# Tuning an antibody against a DUF192 protein

## The starting interface

The starting design was an antibody Fv set against a loop-rich face of a DUF192 domain-containing protein from an Actinomycetes bacterium. All structures and binding effects were computed rather than measured.

Target: MTPSVVLEPGGVVLATRVRRARTLRERTRGLVGAPELVPGECLWIERPAHSLPGDAVHTFGMRYAVDVLFCDRDGGVRHVIHGLRPGRVSRFVPGARYVLELPAGTLDNDLAPGGRIIID

Starting design: VH: EVQLVESGGGLVRPGRSLRLSCTVSGFTFSDYFMSWVRQAPGKGLEWISFITSKAYGLTKEYAASVKGRFTISRDDSKNIAYLQMNSLKTEDTAVYYCTRLGIRLDIEESAPYMDVWGQGTTVTVSS VL: DIQMTQSPSSLSASVGDRVTITCRTSQDVSNFLAWYQQKPGKAPKLLIFDADYLQTGVPSRFSGSGSGTVFTLTISSLQPEDFAAYYCQQHNDLPWTFGQGTRLEIK

Structure prediction before any mutation:
């Protein structure tokens, strides 16, 4: 069963299908070589507690843009990137434990740090 | 001191193959992306290929002019990047530079830039 | 592919002059525009990337500006060592492409 990924406050459903990247290999590959994310889908990446600058999100090998949500270990939203284009590296976000990659345009343009994601 | 040293250039006949090496020192090679750029005699610069680091998936990209004929690779244990050039044509005659790609992590999104260049190795393809 | 056009193609100037070189792109490249200097028989040297970010070790007389499709490189007070070829390069989209170059010569 695939739970919903929900942004609180507000109850906004961000995704109903979740791809997980847990192993080092999965985290390194991300979306490379995988089918393009469709509406309602996200990639959920768990980062090591001691993440380094080289753990920044990237889009090398991709052909489409993604929205990116950086979260702490409790699901608190720390940073948001709208429409990270192919061939890019994001800023390094210290303390991010979880990263969600979603189809570009999924995140509200007014979304700012704050709030919390919950898997429901 | 950061150094990139190309080798393996020379005179070859059309249709033959050549392998260029880029030996690096003065930085942690495995952390960096690498690229090749060429410059034909009296002409401008043409990007050929790049390869990301292992942490970024070892992704390879090619210019249309060389795709299917050239292969970029790297051996992090030896601090060497390679360009395998097959089916060489006279229009491949150029000085070939390897370049290191820098990336900023302090801005919202970064695109790689060519921050360090080697001195180049000359490839001449002639009958 | 994004076409890059530099103007002028060549330029004569005197030591102490202010020089401006323009790069026009066929498509919006945001701020992902770099400038290189190349002296005869030498490899290119990065001067500026991200339109206006000066590379470490490059003299402050070099500056860049622009965004989108029009960019400039300015040398505020030309020195003897600045006589070289200059290239713009977009690093926004693959394939990365270079301008045709501007040759800066001593008057």
């Amino acid at each position: 069963m695939t739970p919903s990924v929900v942004l609180e406050p507000g109850g906004v459903v961000l995704a109903t299908r979740v791809r997980r990247a847990r192993t080092l290999r999965e985290r390194t590959r991300g979306l490379v070589g995988a089918p393009e994310l469709v509406p309602g889908e996200c990639l959920w990446i768990e980062r090591p507690a001691h993440s380094l600058p080289g753990d920044a999100v990237h889009t090398f090998g991709m052909r489409y843009a993604v929205d990116v949500l950086f979260c702490d270990r409790d699901g608190g939203v720390r940073h948001v990137i709208h429409g990270l284009r192919p061939g890019r590296v994001s800023r390094f976000v210290p303390g991010a434990r979880y990263v969600l990659e979603l189809p570009a345009g999924t995140l509200d343009n007014d979304l700012a740090p704050g709030g919390r994601i919950i898997i429901d | 001191e950061v150094q990139l040293v190309e080798s393996g250039g020379g005179l070859v006949r059309p249709g033959r193959s050549l392998r260029l090496s880029c030996t690096v020192s003065g930085f942690t090679f495995s952390d960096y992306f690498m690229s090749w750029v060429r410059q034909a005699p009296g002409k401008g610069l043409e990007w050929i290929s790049f390869i990301t680091s292992k942490a970024y998936g070892l992704t390879k990209e090619y210019a249309a002019s060389v795709k299917g004929r050239f292969t970029i690779s790297r051996d992090d244990s030896k601090n060497i990047a390679y360009l395998q050039m097959n089916s060489l044509k006279t229009e491949d005659t150029a000085v070939y530079y390897c370049t290191r790609l820098g990336i900023r992590l302090d801005i919202e999104e970064s695109a790689p830039y060519m921050d360090v260049w080697g001195q180049g190795t000359t490839v001449t393809v002639s009958s | 592919d994004i076409q890059m056009t530099q103007s002028p193609s060549s330029l004569s100037a005197s030591v102490g002059d202010r020089v401006t070189i323009t790069c026009r792109t066929s498509q919006d490249v945001s701020n992902f525009l770099a400038w290189y200097q190349q002296k005869p028989g030498k490899a290119p040297k990065l001067l500026i990337f991200d339109a206006d970010y000066l590379q470490t070790g490059v003299p402050s007389r070099f500056s860049g500006s622009g965004s989108g499709t029009v960019f400039t490189l300015t040398i505020s007070s030309l020195q003897p060592e600045d006589f070289a070829a200059y290239y713009c390069q977009q690093h926004n989209d693959l394939p990365w492409t270079f301008g045709q170059g501007t040759r800066l010569e001593i008057k």

Numbering is sequential along each chain. H: and L: mark the antibody's heavy and light chains, and target residues have no prefix.

CDR-H3 made backbone hydrogen bonds with Val89, Arg91 and Phe92, while H:Glu108 hydrogen-bonded to His79 and H:Glu109 paired with Arg88. Phe60 lay among H:Phe33, H:Phe50, H:Thr52, H:Tyr56, H:Thr59 and H:Pro112. The light chain met Arg85 and Arg88.

## Around Phe60 and Arg85

H:Thr59Asp, in CDR-H2, sharply decreased predicted affinity. Threonine had rested against Phe60, whereas aspartate touched Val32 and His58 and formed a salt bridge with Arg29. CDR-H3 also lost packing against Pro53 and Ile81. The new ion pair apparently could not repay the lost nonpolar contacts, and the starting design remained the baseline.

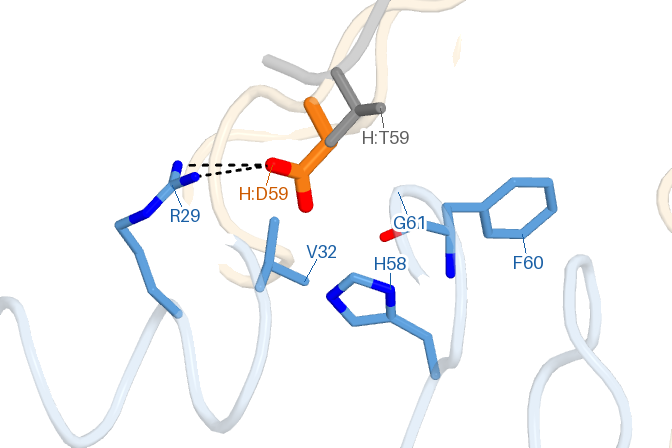
H:Thr59Asp near Arg29, Val32, His58 and Phe60, with the old side chain gray, the new one orange and target residues blue. The close-ups each come from a single predicted structure, whose polar contacts are dashed; only those that persist from model to model count as bonds in the text.

With L:Asp93Arg, in CDR-L3, the variant was expected to be a weaker binder. Aspartate had formed a salt bridge with Arg85, but arginine found no stable partner, and neighboring L:Asn92 lost its hydrogen bond to Arg85. Replacing attraction with a like charge probably explained the decline, and the edit was dropped.

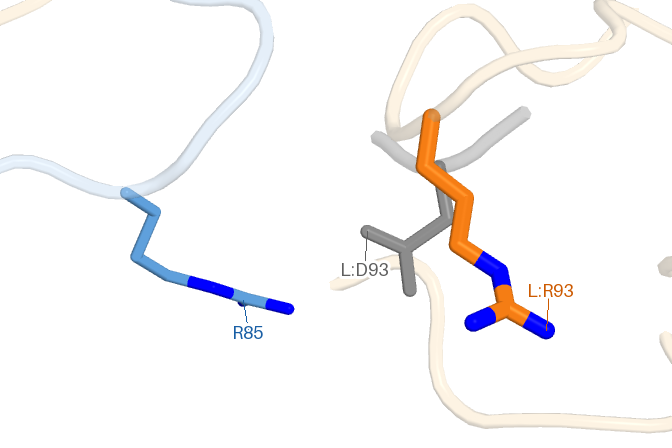
L:Asp93Arg beside the target's Arg85.

## CDR-H3 and the adjoining light chain

H:Ser110Phe, in CDR-H3, left predicted affinity about the same. The backbone hydrogen bond to Val89 survived, and the ring added packing there. However, the antibody shifted, bringing H:Tyr56 against Ala56 and Val57 while H:Phe33, H:Thr52 and H:Thr59 left Phe60. Gains and losses may have cancelled, and serine was kept.

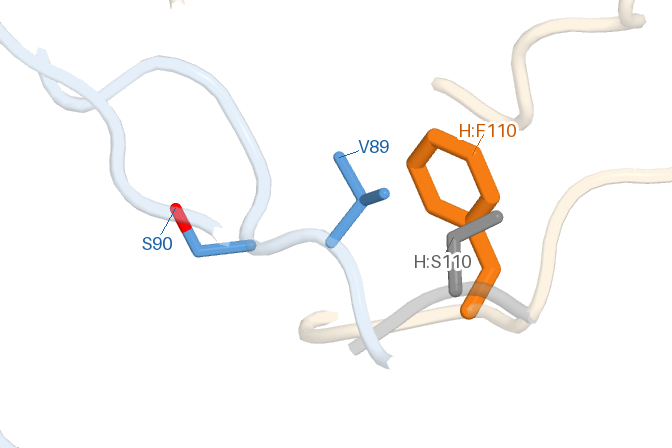
H:Ser110Phe alongside Val89 and Ser90.

H:Ile103Val in CDR-H3 and L:Phe32Tyr in CDR-L1 together increased predicted affinity. Both preserved their contacts: the shorter valine still touched Val89, and the aromatic ring still lay against Arg88, now with a hydroxyl that may suit those polar surroundings. H:Glu109 gained packing against Arg85, while H:Glu108 lost it against Ile81. Neither edit could be credited alone, and both entered the baseline.

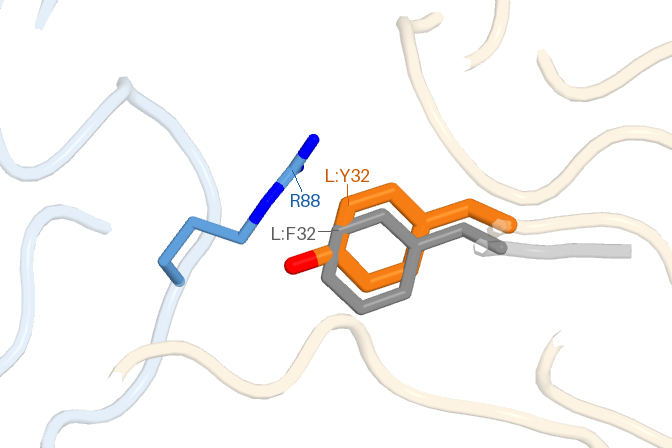
L:Phe32Tyr next to Arg88.

Predicted affinity was essentially unchanged by L:Asp52Ser, in CDR-L2. Neither side chain made a lasting contact with the target, so the charge probably mattered little there. The edit was not carried forward.

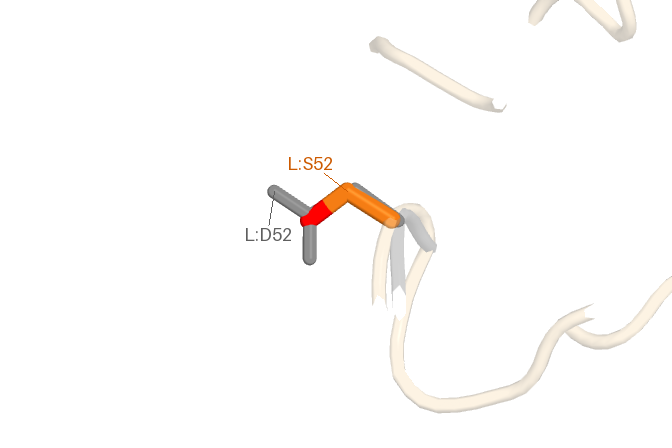
L:Asp52Ser, with no target residue close enough to draw.

## CDR-H2 and CDR-H3

Pairing H:Thr59Trp in CDR-H2 with H:Ile107Gln in CDR-H3 decreased predicted affinity. Tryptophan kept the Phe60 contact and also reached Thr28, Val32 and His58, but H:Thr52 came away from Phe60. Two backbone hydrogen bonds disappeared, from position H:107 to Arg91 and from H:Leu105 to Phe92. The extra surface seemingly did not compensate for loosening CDR-H3. Either edit could have been responsible, and neither was kept.

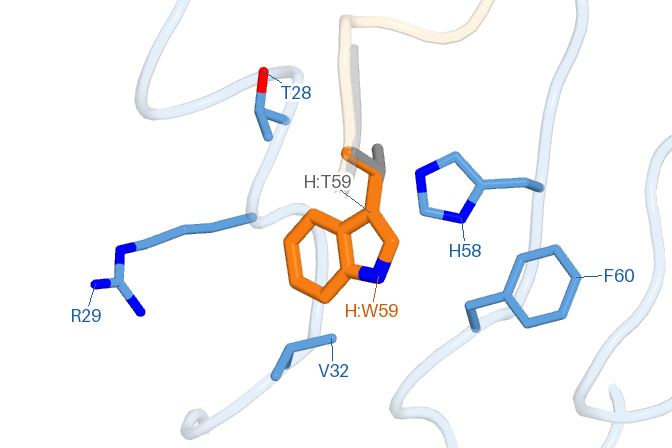
H:Thr59Trp near Thr28, Val32, His58 and Phe60, with the old binder overlaid on the new pose.

The CDR-H2 variant H:Tyr56Gln was expected to bind more weakly. In the baseline, tyrosine spanned Gly54, His58, Phe60 and Val89. Glutamine added hydrogen bonds to the backbone of Gly54 and Ala56 but packed only against His58, and H:Glu109 lost its salt bridge with Arg88. A flexible amide appeared to be a poor substitute for a broad ring, so tyrosine stayed.

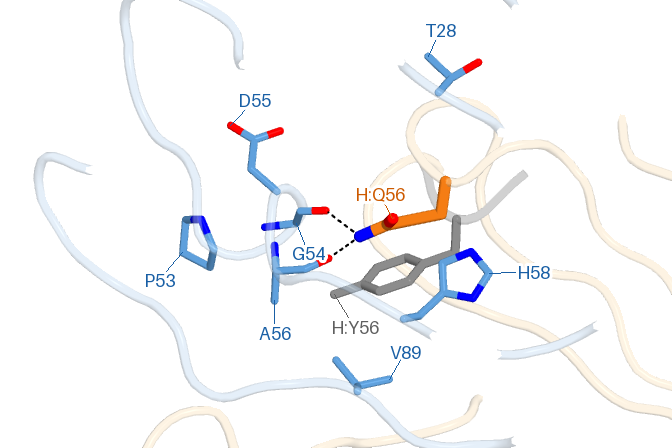
H:Tyr56Gln among Gly54, Ala56, His58 and Val89.

When H:Tyr56Phe was combined with H:Ala111Pro in CDR-H3, predicted affinity decreased. Phenylalanine retained the tyrosine's contacts except for Phe60, and proline touched Arg88 as alanine had. The missing hydroxyl may have altered how the ring sat, or proline may have strained its loop. Both edits were discarded.

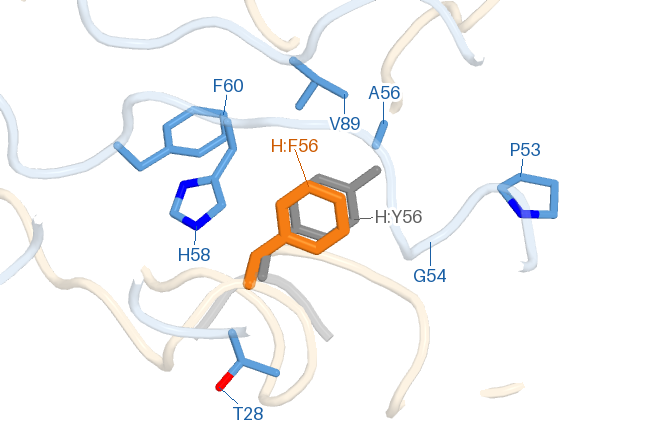
H:Tyr56Phe with Gly54, His58, Phe60 and Val89.

A variant carrying H:Ala55Ser in CDR-H2 and H:Ser110Gly in CDR-H3 was expected to be a weaker binder. Position H:55 only grazed Thr28 and Gly54 with either residue, and glycine kept the backbone bond to Val89. Apart from H:Glu109 losing its packing against Arg85, the contacts offered little explanation, although glycine may have made the loop costlier to order. The baseline stood.

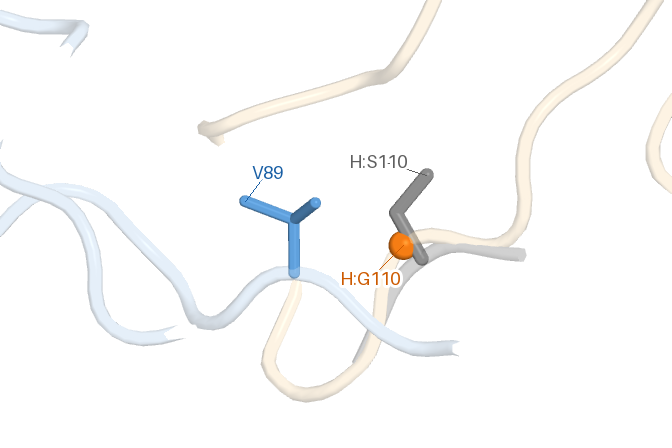
H:Ser110Gly opposite Val89.

H:Tyr56Gly and H:Thr59Ser, both in CDR-H2, lowered predicted affinity. Glycine kept the backbone hydrogen bond to His58 but none of the ring's packing, and serine, lacking threonine's methyl group, merely brushed Phe60. L:Leu94 and L:Trp96 gained contact with Phe60, apparently without making up the loss. The pair was set aside.

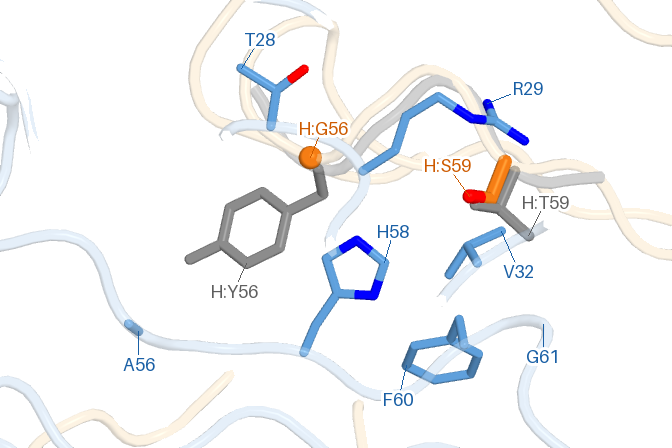
H:Tyr56Gly and H:Thr59Ser near Arg29, Val32, His58 and Phe60.

## The His79 and Arg91 patch and the Phe60 cluster

H:Glu108Asp in CDR-H3, together with L:Leu94Thr in CDR-L3, increased predicted affinity. Aspartate kept the hydrogen bond to His79, packed against His79 and Ile81, and engaged Arg91 through a salt bridge in place of a backbone bond. The backbone of H:Asp106 also bonded to Arg91, though H:Glu109 lost its salt bridge with Arg88. Position L:94 had no lasting contact before or after, which suggested, without proving it, that the shorter acid supplied the gain. Both edits joined the baseline.

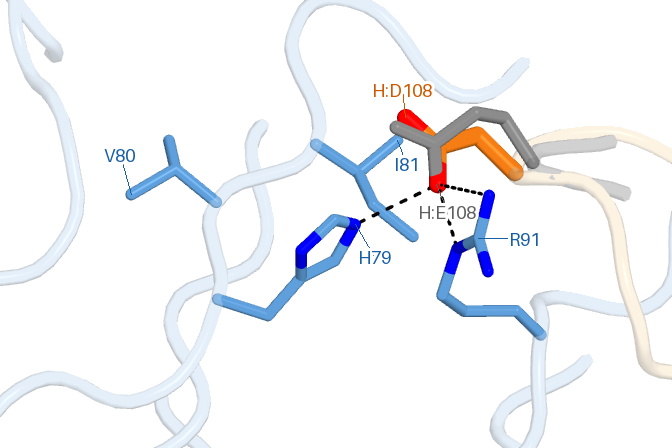
H:Glu108Asp beside His79, Ile81 and Arg91.

With H:Phe33Pro, in CDR-H1, the variant was expected to be a stronger binder. Phenylalanine had touched Phe60 and Val89, whereas proline made no persistent contact, and nothing was gained elsewhere. The contacts therefore did not explain the result. Proline may have stiffened the loop or relieved crowding, and this variant became the baseline.

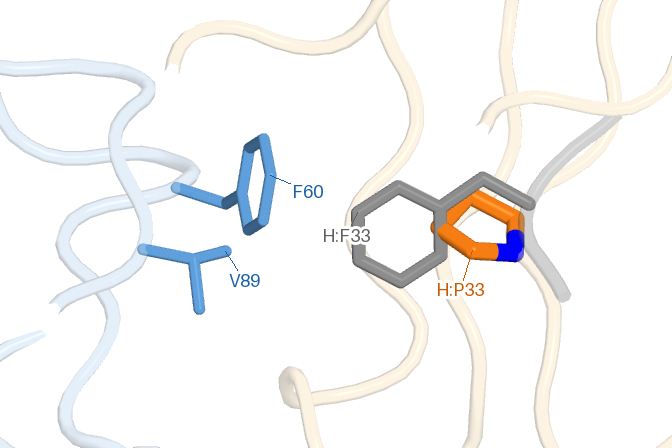
H:Phe33Pro with Phe60 and Val89.

H:Asp108Thr, in CDR-H3, decreased predicted affinity. Threonine still touched Ile81 and formed a backbone bond with Arg91, but it lost both the His79 hydrogen bond and the Arg91 salt bridge. This single edit suggested that the patch needed the carboxylate's polar interactions as well as packing. Aspartate was retained.

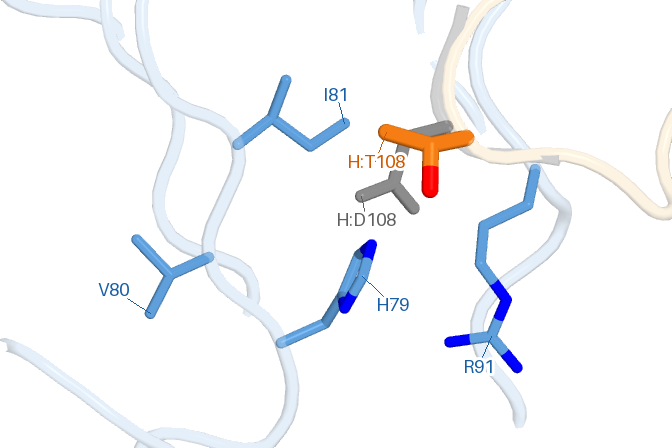
H:Asp108Thr facing His79, Ile81 and Arg91.

The CDR-H2 variant H:Phe50Met was expected to bind about as well as the baseline. Methionine lay against Phe60 just as phenylalanine had, so hydrophobic bulk seemed sufficient without an aromatic ring. The edit was not adopted.

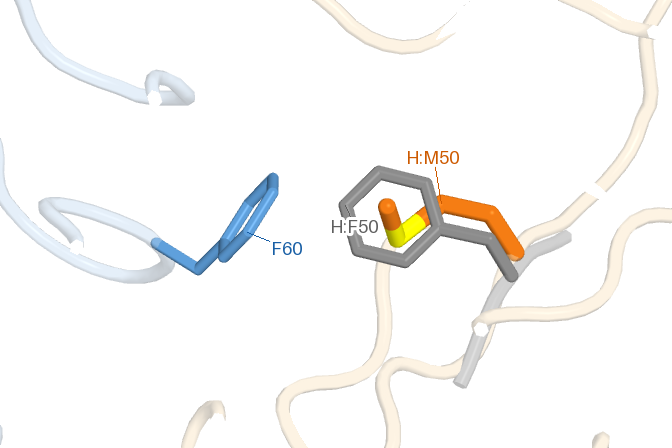
H:Phe50Met against Phe60.

Combining H:Gly57Asn in CDR-H2 with H:Glu109Tyr in CDR-H3 caused a large decrease in predicted affinity. Glycine had only skimmed the target, while asparagine touched Arg27 and bonded through its backbone to Thr28. Tyrosine kept contact with Leu84 and Arg88 and reached Ile81, but gave up glutamate's salt bridge and hydrogen bond with Arg85. H:Leu105 also detached from Pro53 and Phe92. Removing an acid from this arginine-rich stretch was a plausible cause, though replacing glycine could also have distorted CDR-H2. Neither edit was kept.

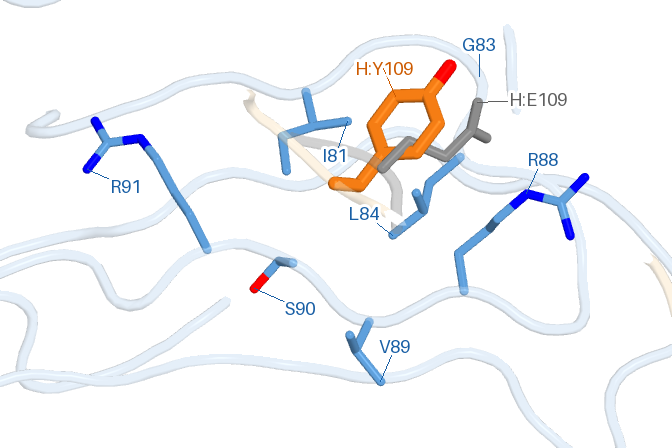
H:Glu109Tyr among Ile81, Leu84 and Arg88.

H:Phe50Tyr in CDR-H2 and H:Asp108Ser in CDR-H3 gave a variant expected to be a weaker binder. Tyrosine maintained the Phe60 contact, but serine made only glancing contact with His79, Ile81 and Arg91. The loss of the acid's interactions echoed the threonine variant, although a cost from the added tyrosine hydroxyl could not be excluded. The baseline was unchanged.

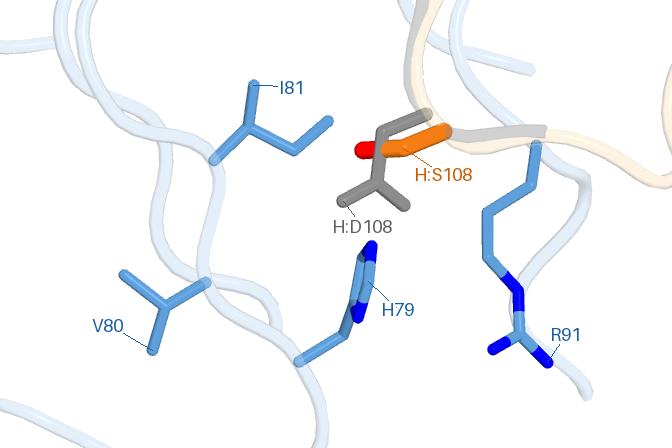
H:Asp108Ser near His79, Ile81 and Arg91.

## The whole interface

The best design carried H:Phe33Pro, H:Ile103Val, H:Glu108Asp, L:Phe32Tyr and L:Leu94Thr. Its interface was modelled with confidence, and it was expected to be a much stronger binder than the starting design.

Final design: VH: EVQLVESGGGLVRPGRSLRLSCTVSGFTFSDYPMSWVRQAPGKGLEWISFITSKAYGLTKEYAASVKGRFTISRDDSKNIAYLQMNSLKTEDTAVYYCTRLGVRLDIDESAPYMDVWGQGTTVTVSS VL: DIQMTQSPSSLSASVGDRVTITCRTSQDVSNYLAWYQQKPGKAPKLLIFDADYLQTGVPSRFSGSGSGTVFTLTISSLQPEDFAAYYCQQHNDTPWTFGQGTRLEIK

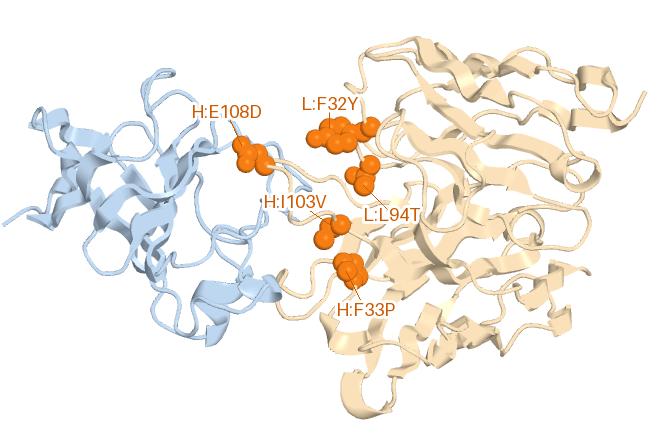
The final complex, with the target pale blue, the binder pale orange and side chains that differ from the start as orange spheres.

The predictions favored a CDR-H3 whose backbone paired with Val89, Arg91 and Phe92 and whose acids met the nearby arginines: aspartate at H:108 for His79 and Arg91, and probably glutamate at H:109 for Arg85. Valine at H:103 against Val89 and tyrosine at L:32 against Arg88 were favored as a pair. Around Phe60, the preferred side chains were tyrosine at H:56, a compact threonine at H:59, and phenylalanine or methionine at H:50, while H:33 did better as proline despite losing contact.

The edits to avoid were those that placed a positive charge at L:93 or an acid at H:59, removed the ring at H:56, or neutralized H:108 and probably H:109. In these models, new contacts around Arg27 to Val32 did not compensate for a looser hold by CDR-H3.